# Refining a nanobody against a RelE-family toxin

The target is a RelE-family toxin from a Nocardioidaceae toxin-antitoxin system, and the binder is a nanobody. All structures and outcomes here come from computed models of the complex, and nothing has been measured.

Target sequence: MKTEPHISGSAQNDIAHALEWSFETFGAAAEARYAALVAAAIAHAAQGPDGLGFKKRAELPGDVLSWHLSQSIMHSAGGRVRKPRHVLICRWVGDQLQVARLLHEVQDPALNFDPTTDWA

Starting nanobody: QVQLQESGGGSVQAGGSLTLSCAASGYLAILFSKGWFRQAPGKENEGVAAISGLTGRTTYADSVKGRFTISRDNAKDTVYLRMNSLKPEDTAIYYCASGFALSLDSGSYDYWGQGTQVTVSS

Here is the predicted structure of the unmutated complex.
């Protein structure tokens, strides 16, 4: 059994806000597809630190990586999400993927990520 | 790969209360919506209540509104169904289910528990 990813409180809040927006904008079916995509993206990224969807975020403290949800569209069950706009903010601690945030792609992580609190 | 275990079923007299629990485990289970369904002998499976994964939004069947309350404890990944003012027609096997959609439609759910019996006598 592979080590299950850690999804921080901040990341859970981000995911909840993105799902609420999908529901309000496009309805329950779209919300369900986006939830499936988020889960698929976390699982896809968690396959290993060499995943091609990772980008190094050298401007952030630590060994921070990002993973755009568009990298995992073909990995989600059910209907496909069209043009996902969110990015996971991640790191590896040993063999565990940790997710600190799910940010919209236009958000600057330097302004929207707090490395002292967002990993918990 | 989500596993669900119901508990809390039993027998009560009409007007009584029970609380069912559904402990979830498995890969990324906390992201999934959960629903309670029930099936009485000779009847179709019926959605009772559901709660959205991380948003906490809820929905209820008309037959249980005002009597049943679904809630969740994300730290334990456990969902509860508090059933008040129970009636004999609430007698059924109650199932916990998990999927991405917030729905009372059983077809929207991918993972199912084994069920727990609730019996309400006059």
């Amino acid at each position: 059994m592979k080590t299950e990813p850690h999804i921080s409180g901040s990341a859970q809040n981000d995911i909840a806000h993105a799902l609420e927006w999908s529901f309000e904008t496009f309805g329950a079916a779209a919300e369900a597809r986006y939830a499936a995509l988020v889960a698929a993206a976390i699982a896809h990224a968690a396959q290993g630190p060499d995943g091609l969807g990772f980008k190094k975020r050298a401007e952030l403290p630590g060994d921070v990586l990002s993973w755009h949800l568009s990298q995992s569209i073909m990995h989600s069950a059910g209907g496909r999400v069209r043009k996902p706009r969110h990015v996971l903010i991640c790191r590896w601690v040993g063999d565990q993927l940790q997710v600190a945030r799910l940010l919209h792609e236009v958000q600057d992580p330097a302004l929207n990520f707090d490395p002292t609190t967002d990993w918990a | 790969q989500v596993q669900l275990q119901e508990s809390g079923g039993g027998s009560v007299q009409a007007g009584g209360s029970l609380t069912l629990s559904c402990a979830a485990s498995g890969y990324l289970a906390i992201l999934f919506s959960k629903g309670w369904f029930r099936q009485a002998p000779g009847k179709e499976n019926e959605g009772v209540a559901a709660i959205s994964g991380l948003t906490g939004r809820t929905t209820y069947a008309d037959s249980v509104k005002g009597r049943f309350t679904i809630s969740r404890d994300n730290a334990k990944d456990t969902v509860y169904l508090r059933m008040n003012s129970l009636k004999p027609e609430d007698t059924a096997i109650y199932y916990c289910a998990s999927g991405f959609a917030l729905s009372l439609d059983s077809g929207s759910y991918d993972y199912w528990g084994q069920g727990t019996q609730v019996t309400v006598s006059s």

Residues are numbered sequentially along each chain, without an antibody numbering scheme.

The starting design lies across a mostly helical, alanine-rich surface. In CDR1, Tyr27 rests against target Glu4, Pro5 and Ala43. Leu28 hydrogen-bonds through its backbone to target Glu4 and contacts Pro5, Ala39 and Ile42, while Leu31 meets target Ile7 and Ala39.

In CDR2, Leu54 covers target Gln12, Ile15 and Ala16, and Thr55 also touches Ala16. Arg57 lies against target Phe23 and forms salt bridges with Glu20 and Glu31. From CDR3, Phe100 spans target Ala32, Ala35, Ala36 and Ala39.

Each variant is compared with its parent, the best design up to that point.

## 1. L54F

L54F is predicted to bind more weakly. The CDR2 phenylalanine keeps target Ile15 and reaches Leu19, but gives up Gln12 and Ala16. A rigid ring probably fits this stretch of helix less well than branched leucine. The starting design remains the parent.

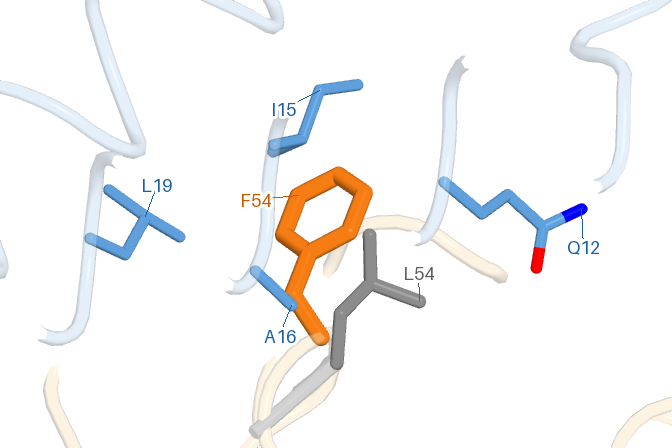
L54F beside target Gln12, Ile15, Ala16 and Leu19, with the old side chain gray, the new one orange and target residues blue. Dashes in these pictures mark polar contacts in a single prediction; the text goes by what most predictions agree on, which may be fewer bonds.

## 2. I30Q

With I30Q, predicted affinity falls sharply. Ile30 in CDR1 only grazes target Gln12, and glutamine does little more, brushing Ile7 as well. Neighboring binder Leu31 loses target Ile7. These small shifts hardly explain the drop, though isoleucine may help shape the loop.

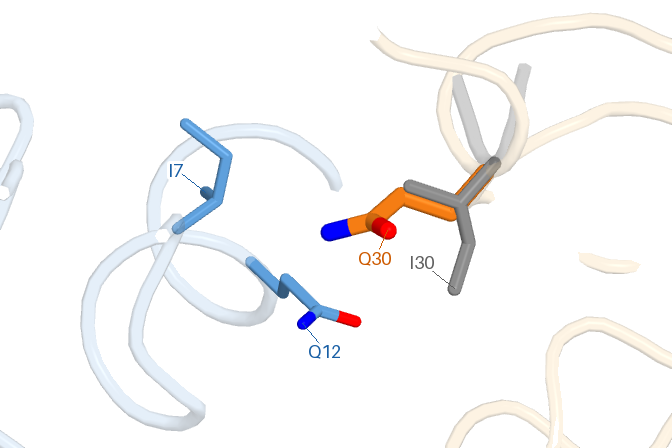
I30Q with target Ile7 and Gln12.

## 3. L28A/L31F/L54F/A101T

L28A/L31F/L54F/A101T comes out far behind in the prediction. All three interface leucines change size at once, and no reliable binding arrangement emerges. L54F is already unfavorable alone, but the other mutations' shares are unknown.

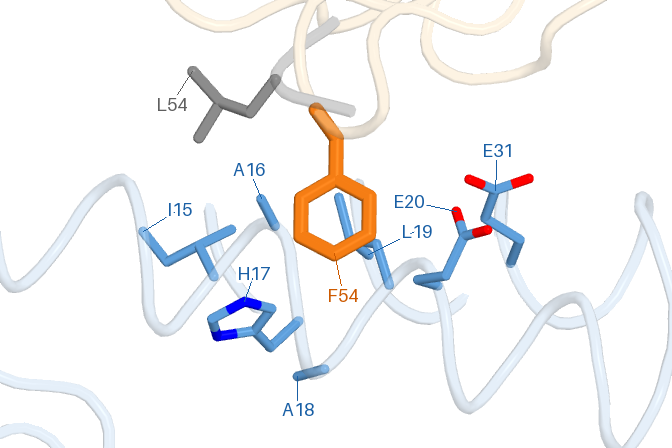
L54F overlaid on the parent's pose, with target residues Ile15 to Glu20 and Glu31.

## 4. L28Y/L54V/T55S/F100W

L28Y/L54V/T55S/F100W is predicted to be very damaging. Larger rings replace binder Leu28 and Phe100, while the CDR2 side chains over target Ala16 shrink. The model cannot place this variant with confidence, so a poor fit of shapes is only a guess.

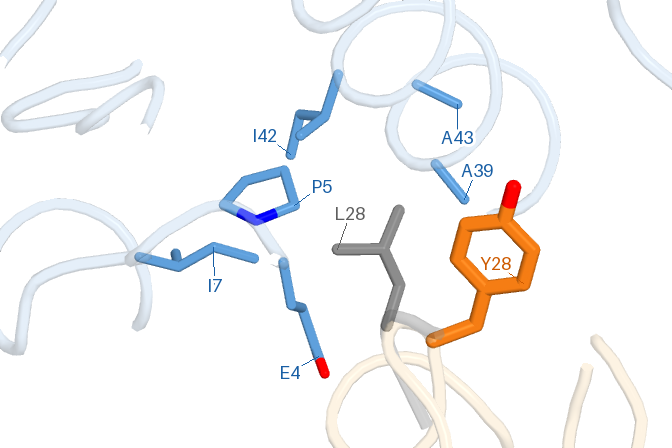
L28Y overlaid on the parent's pose, with target Glu4, Pro5, Ile7, Ala39, Ile42 and Ala43.

## 5. S52R

S52R is predicted to bind much more tightly. Serine in CDR2 scarcely reaches target Glu31, whereas the long, positive arginine forms a salt bridge with it. Binder Arg57 trades Glu31 for target Glu24 and keeps Glu20. Two arginines now share the acidic patch, which plausibly outweighs Phe100 slipping off target Ala32. This variant becomes the parent.

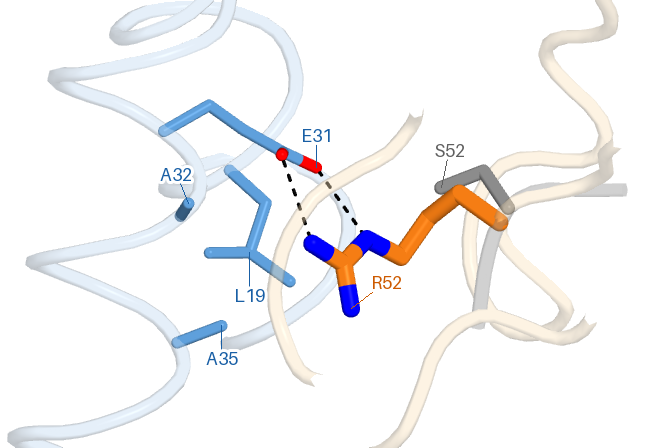
S52R with target Leu19, Glu31, Ala32 and Ala35.

## 6. R52Y/R57D/F100I/A101R

Predicted affinity drops steeply with R52Y/R57D/F100I/A101R, and the docking becomes uncertain. Both salt-bridging arginines disappear, and aspartate brings negative charge to a position facing target Glu20 and Glu24. Repulsion is a likely contributor, although the CDR3 mutations may also matter.

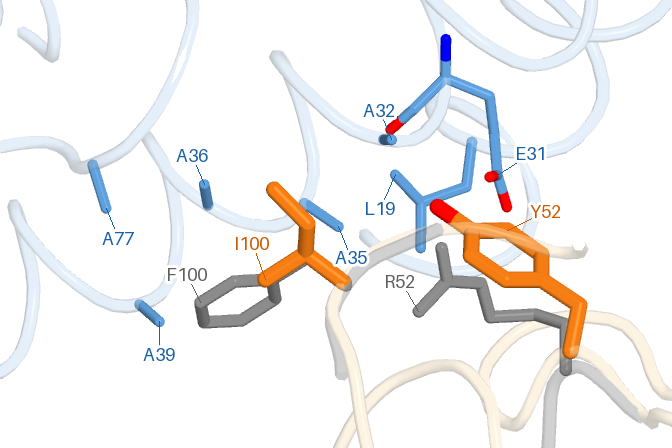
F100I and R52Y overlaid on the parent's pose, with target residues including Glu31, Ala32, Ala35, Ala36 and Ala39.

## 7. R57Y

R57Y falls far behind in the prediction. Arginine pairs with target Glu20 and Glu24 and leans on Phe23, but tyrosine finds no lasting contact. Across the interface, binder Leu28 loses target Glu4 and Pro5, and Leu31 loses Ile7. Arginine's charge and reach appear to steady the whole arrangement.

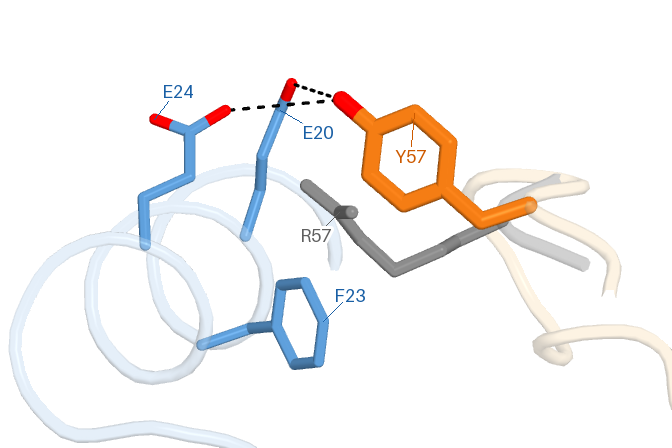
R57Y with target Glu20, Phe23 and Glu24.

## 8. K34R/G53M/F100Y/A101E

K34R/G53M/F100Y/A101E comes out ahead in the prediction. Tyr100 keeps the target alanines that phenylalanine covers and regains Ala32. Glu101 rests on target Ala28 and Ala32, where alanine only skims the latter. Binder positions 34 and 53 have no stable target contact before or after.

Broader CDR3 coverage may offset Leu28's loss of target Glu4 and Pro5, but no single mutation can take the credit. All four carry forward in the new parent.

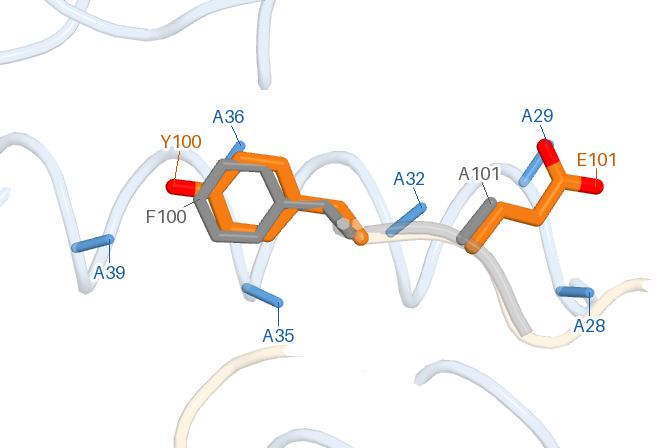
F100Y and A101E with target Ala28, Ala29, Ala32, Ala35, Ala36 and Ala39.

## 9. L102V

L102V is predicted to be tolerated, with essentially no change in affinity. This CDR3 leucine lightly touches target Phe23, Ala28 and Glu31, and the shorter valine grazes only Glu31. Binder Leu28 recovers target Glu4 and Pro5 while Arg57 loses Glu24, shifts that may cancel. The parent is kept.

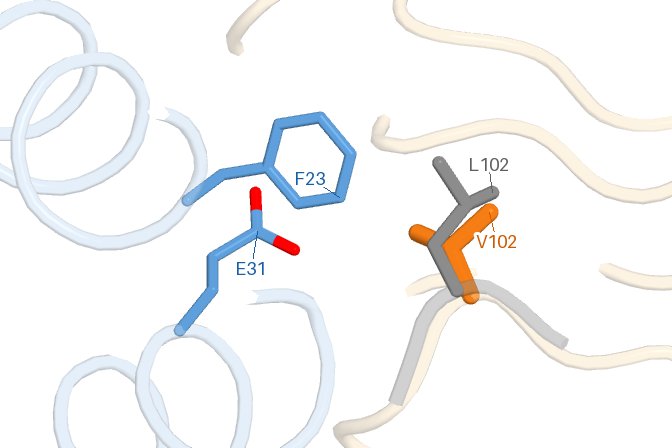
L102V with target Phe23 and Glu31.

## 10. L31Q/T55N/R57K/Y100S

L31Q/T55N/R57K/Y100S is predicted to bind far more weakly, and no dependable pose is found. Glutamine brings polarity to the position facing target Ile15, Val38 and Ala39, and serine removes the ring covering the alanines. Lost hydrophobic packing is a reasonable suspect. Whether lysine could replace binder Arg57 on its own stays open.

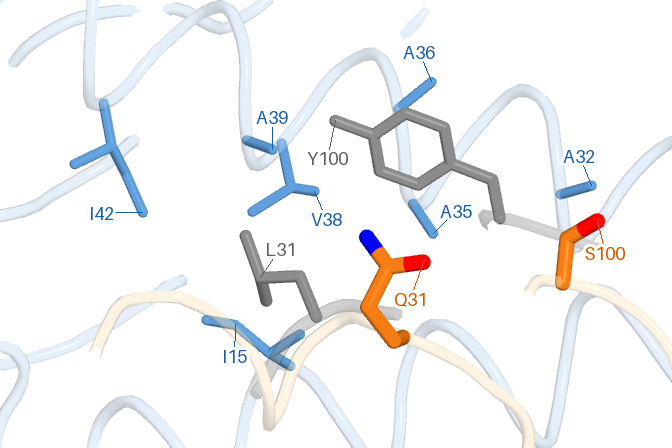
Y100S and L31Q with target Ile15, Ala32, Ala35, Ala36, Val38, Ala39 and Ile42.

## 11. L28V/R52L/L54G/R57S

For L28V/R52L/L54G/R57S, predicted affinity falls heavily. The binder gives up the arginines that pair with target Glu31 and Glu24, along with the leucine covering Ile15. With no trustworthy model of the complex, these losses cannot be weighed separately.

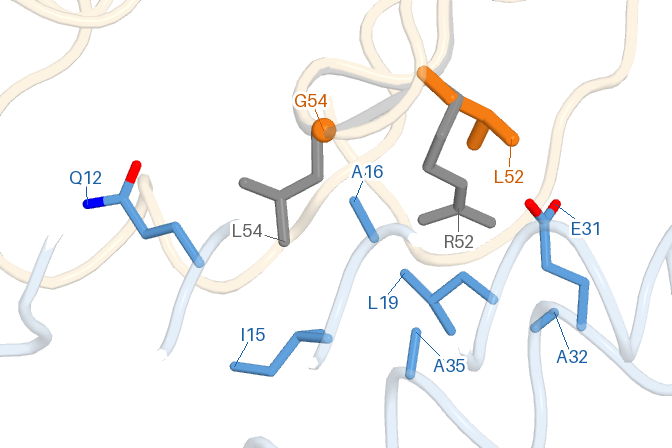
L54G and R52L overlaid on the parent's pose, with target residues including Gln12, Ile15, Ala16 and Glu31.

## 12. A29V/F32R/L102V/D105N

A29V/F32R/L102V/D105N is predicted to be advantageous. None of the new side chains holds a consistent target contact, and of the old ones only Leu102 even grazes the target. Binder Leu28 regains target Glu4 and Pro5, and Tyr27 regains Ala43, while Arg57 loses Glu24 and Leu54 loses Ala16.

L102V alone gives similar shifts without a gain, so the contacts do not explain this result. Altered loop shape or a more positive net charge might contribute. This variant is the new parent.

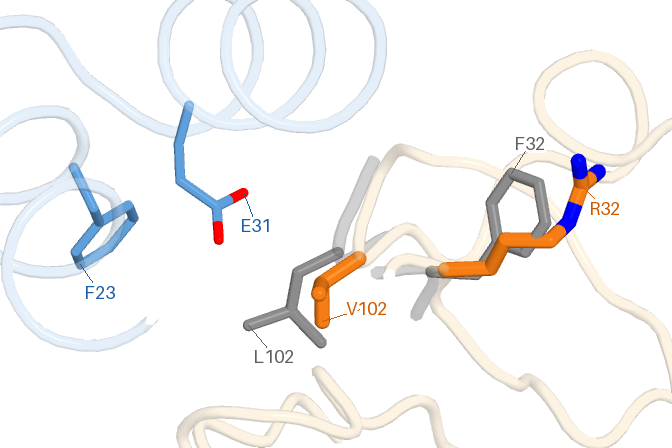
L102V and F32R with target Phe23 and Glu31.

## 13. L54G

L54G is predicted to be strongly damaging. Leucine covers target Gln12 and Ile15, whereas glycine, with no side chain, merely skims Ala16. Binder Leu28 also loses target Glu4 and Pro5. Taken with L54F, this suggests that the site needs hydrophobic bulk of about leucine's size and shape.

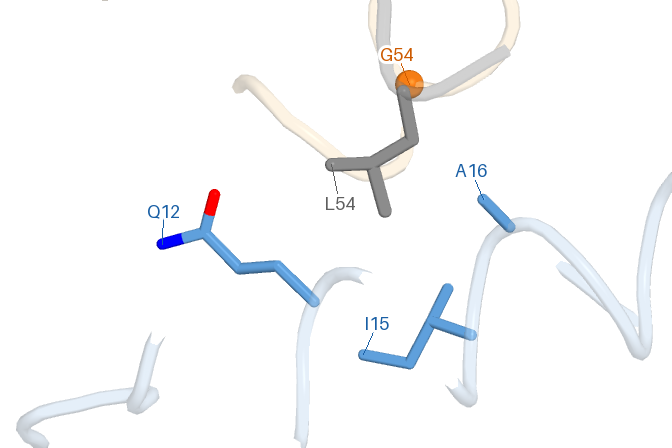
L54G with target Gln12, Ile15 and Ala16.

## 14. L31G/R52V/L54W/Y100H

L31G/R52V/L54W/Y100H ends up far behind in the prediction, without a convincing docked arrangement. Glycine removes the side chain facing target Ile7, Ile15, Val38 and Ala39, and valine cannot form a salt bridge with Glu31. Tryptophan may also be too large for binder position 54, but the causes cannot be separated.

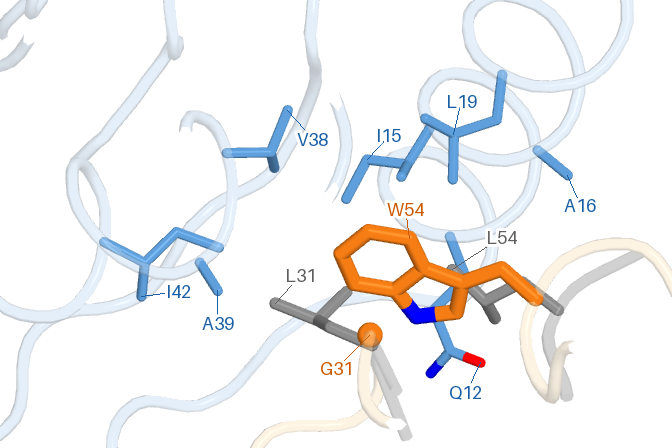
L54W and L31G with target Gln12, Ile15, Ala16, Leu19, Val38, Ala39 and Ile42.

## 15. L31I

L31I leaves predicted affinity about level. Isoleucine keeps target Ile7 and Ala39 and exchanges Ile15 and Val38 for Ala35. This hydrophobic patch seems to accept either branching pattern at the same size. The parent stays, with Leu31.

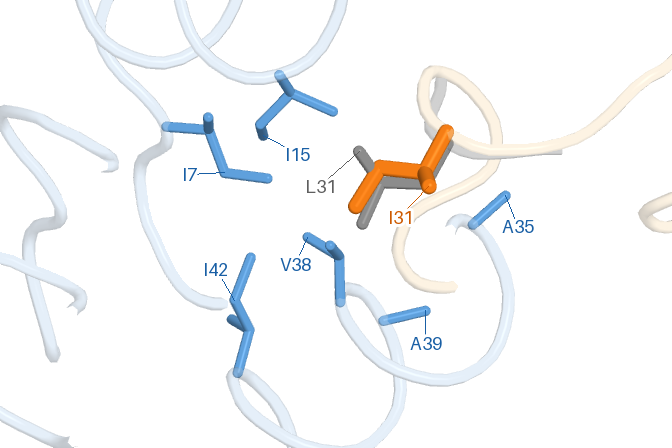
L31I with target Ile7, Ile15, Ala35, Val38, Ala39 and Ile42.

## 16. G26L/L31R/T55A/Y100H

G26L/L31R/T55A/Y100H is predicted to bind much more weakly, and its placement is unresolved. Arginine puts a charge where leucine meets hydrophobic target residues, alanine trims the side chain against target Ala16 and Glu20, and histidine offers the alanines a smaller, more polar ring. Any of these could contribute, as could the bulk added at binder position 26.

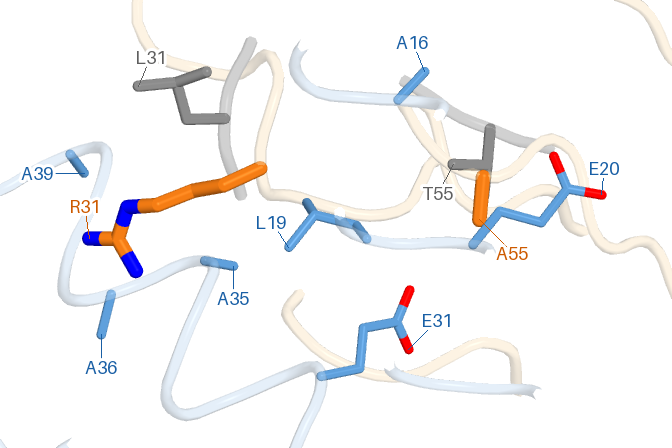
L31R and T55A with target Ala16, Leu19, Glu20, Glu31, Ala35, Ala36 and Ala39.

## The final design

Variant 12 is the best overall, with a confidently modelled interface and a predicted affinity far above the start. It carries A29V/F32R/K34R/S52R/G53M/F100Y/A101E/L102V/D105N.

Final nanobody: QVQLQESGGGSVQAGGSLTLSCAASGYLVILRSRGWFRQAPGKENEGVAAIRMLTGRTTYADSVKGRFTISRDNAKDTVYLRMNSLKPEDTAIYYCASGYEVSLNSGSYDYWGQGTQVTVSS

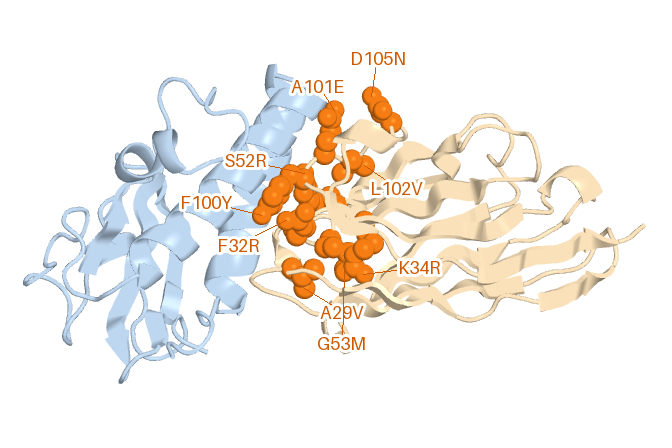
The final complex, with the target pale blue, the binder pale orange and side chains that differ from the start as orange spheres.

## What this target wants

The predictions favor positive charge facing the target's acidic patch and well-fitted hydrophobic side chains elsewhere. Arginine at binder positions 52 and 57 has the clearest support. In the final model both pair with target Glu31, and Arg57 also lies against Phe23.

On the hydrophobic surface, the models favor leucine at binder position 54, over target Gln12 and Ile15, and leucine or isoleucine at 31. An aromatic ring at 100 suits the target's alanine strip, although tyrosine there and Glu101 beside it are only tested within a group. Binder Tyr27 and Leu28 hold the edge around target Glu4 and Pro5, and Thr55 rests on Ala16 and Glu20.

The predictions argue against phenylalanine or glycine at binder position 54, tyrosine at 57, and glutamine at 30, despite that position's slight contact. They also disfavor replacing several main contact residues together, which here repeatedly leaves no credible complex.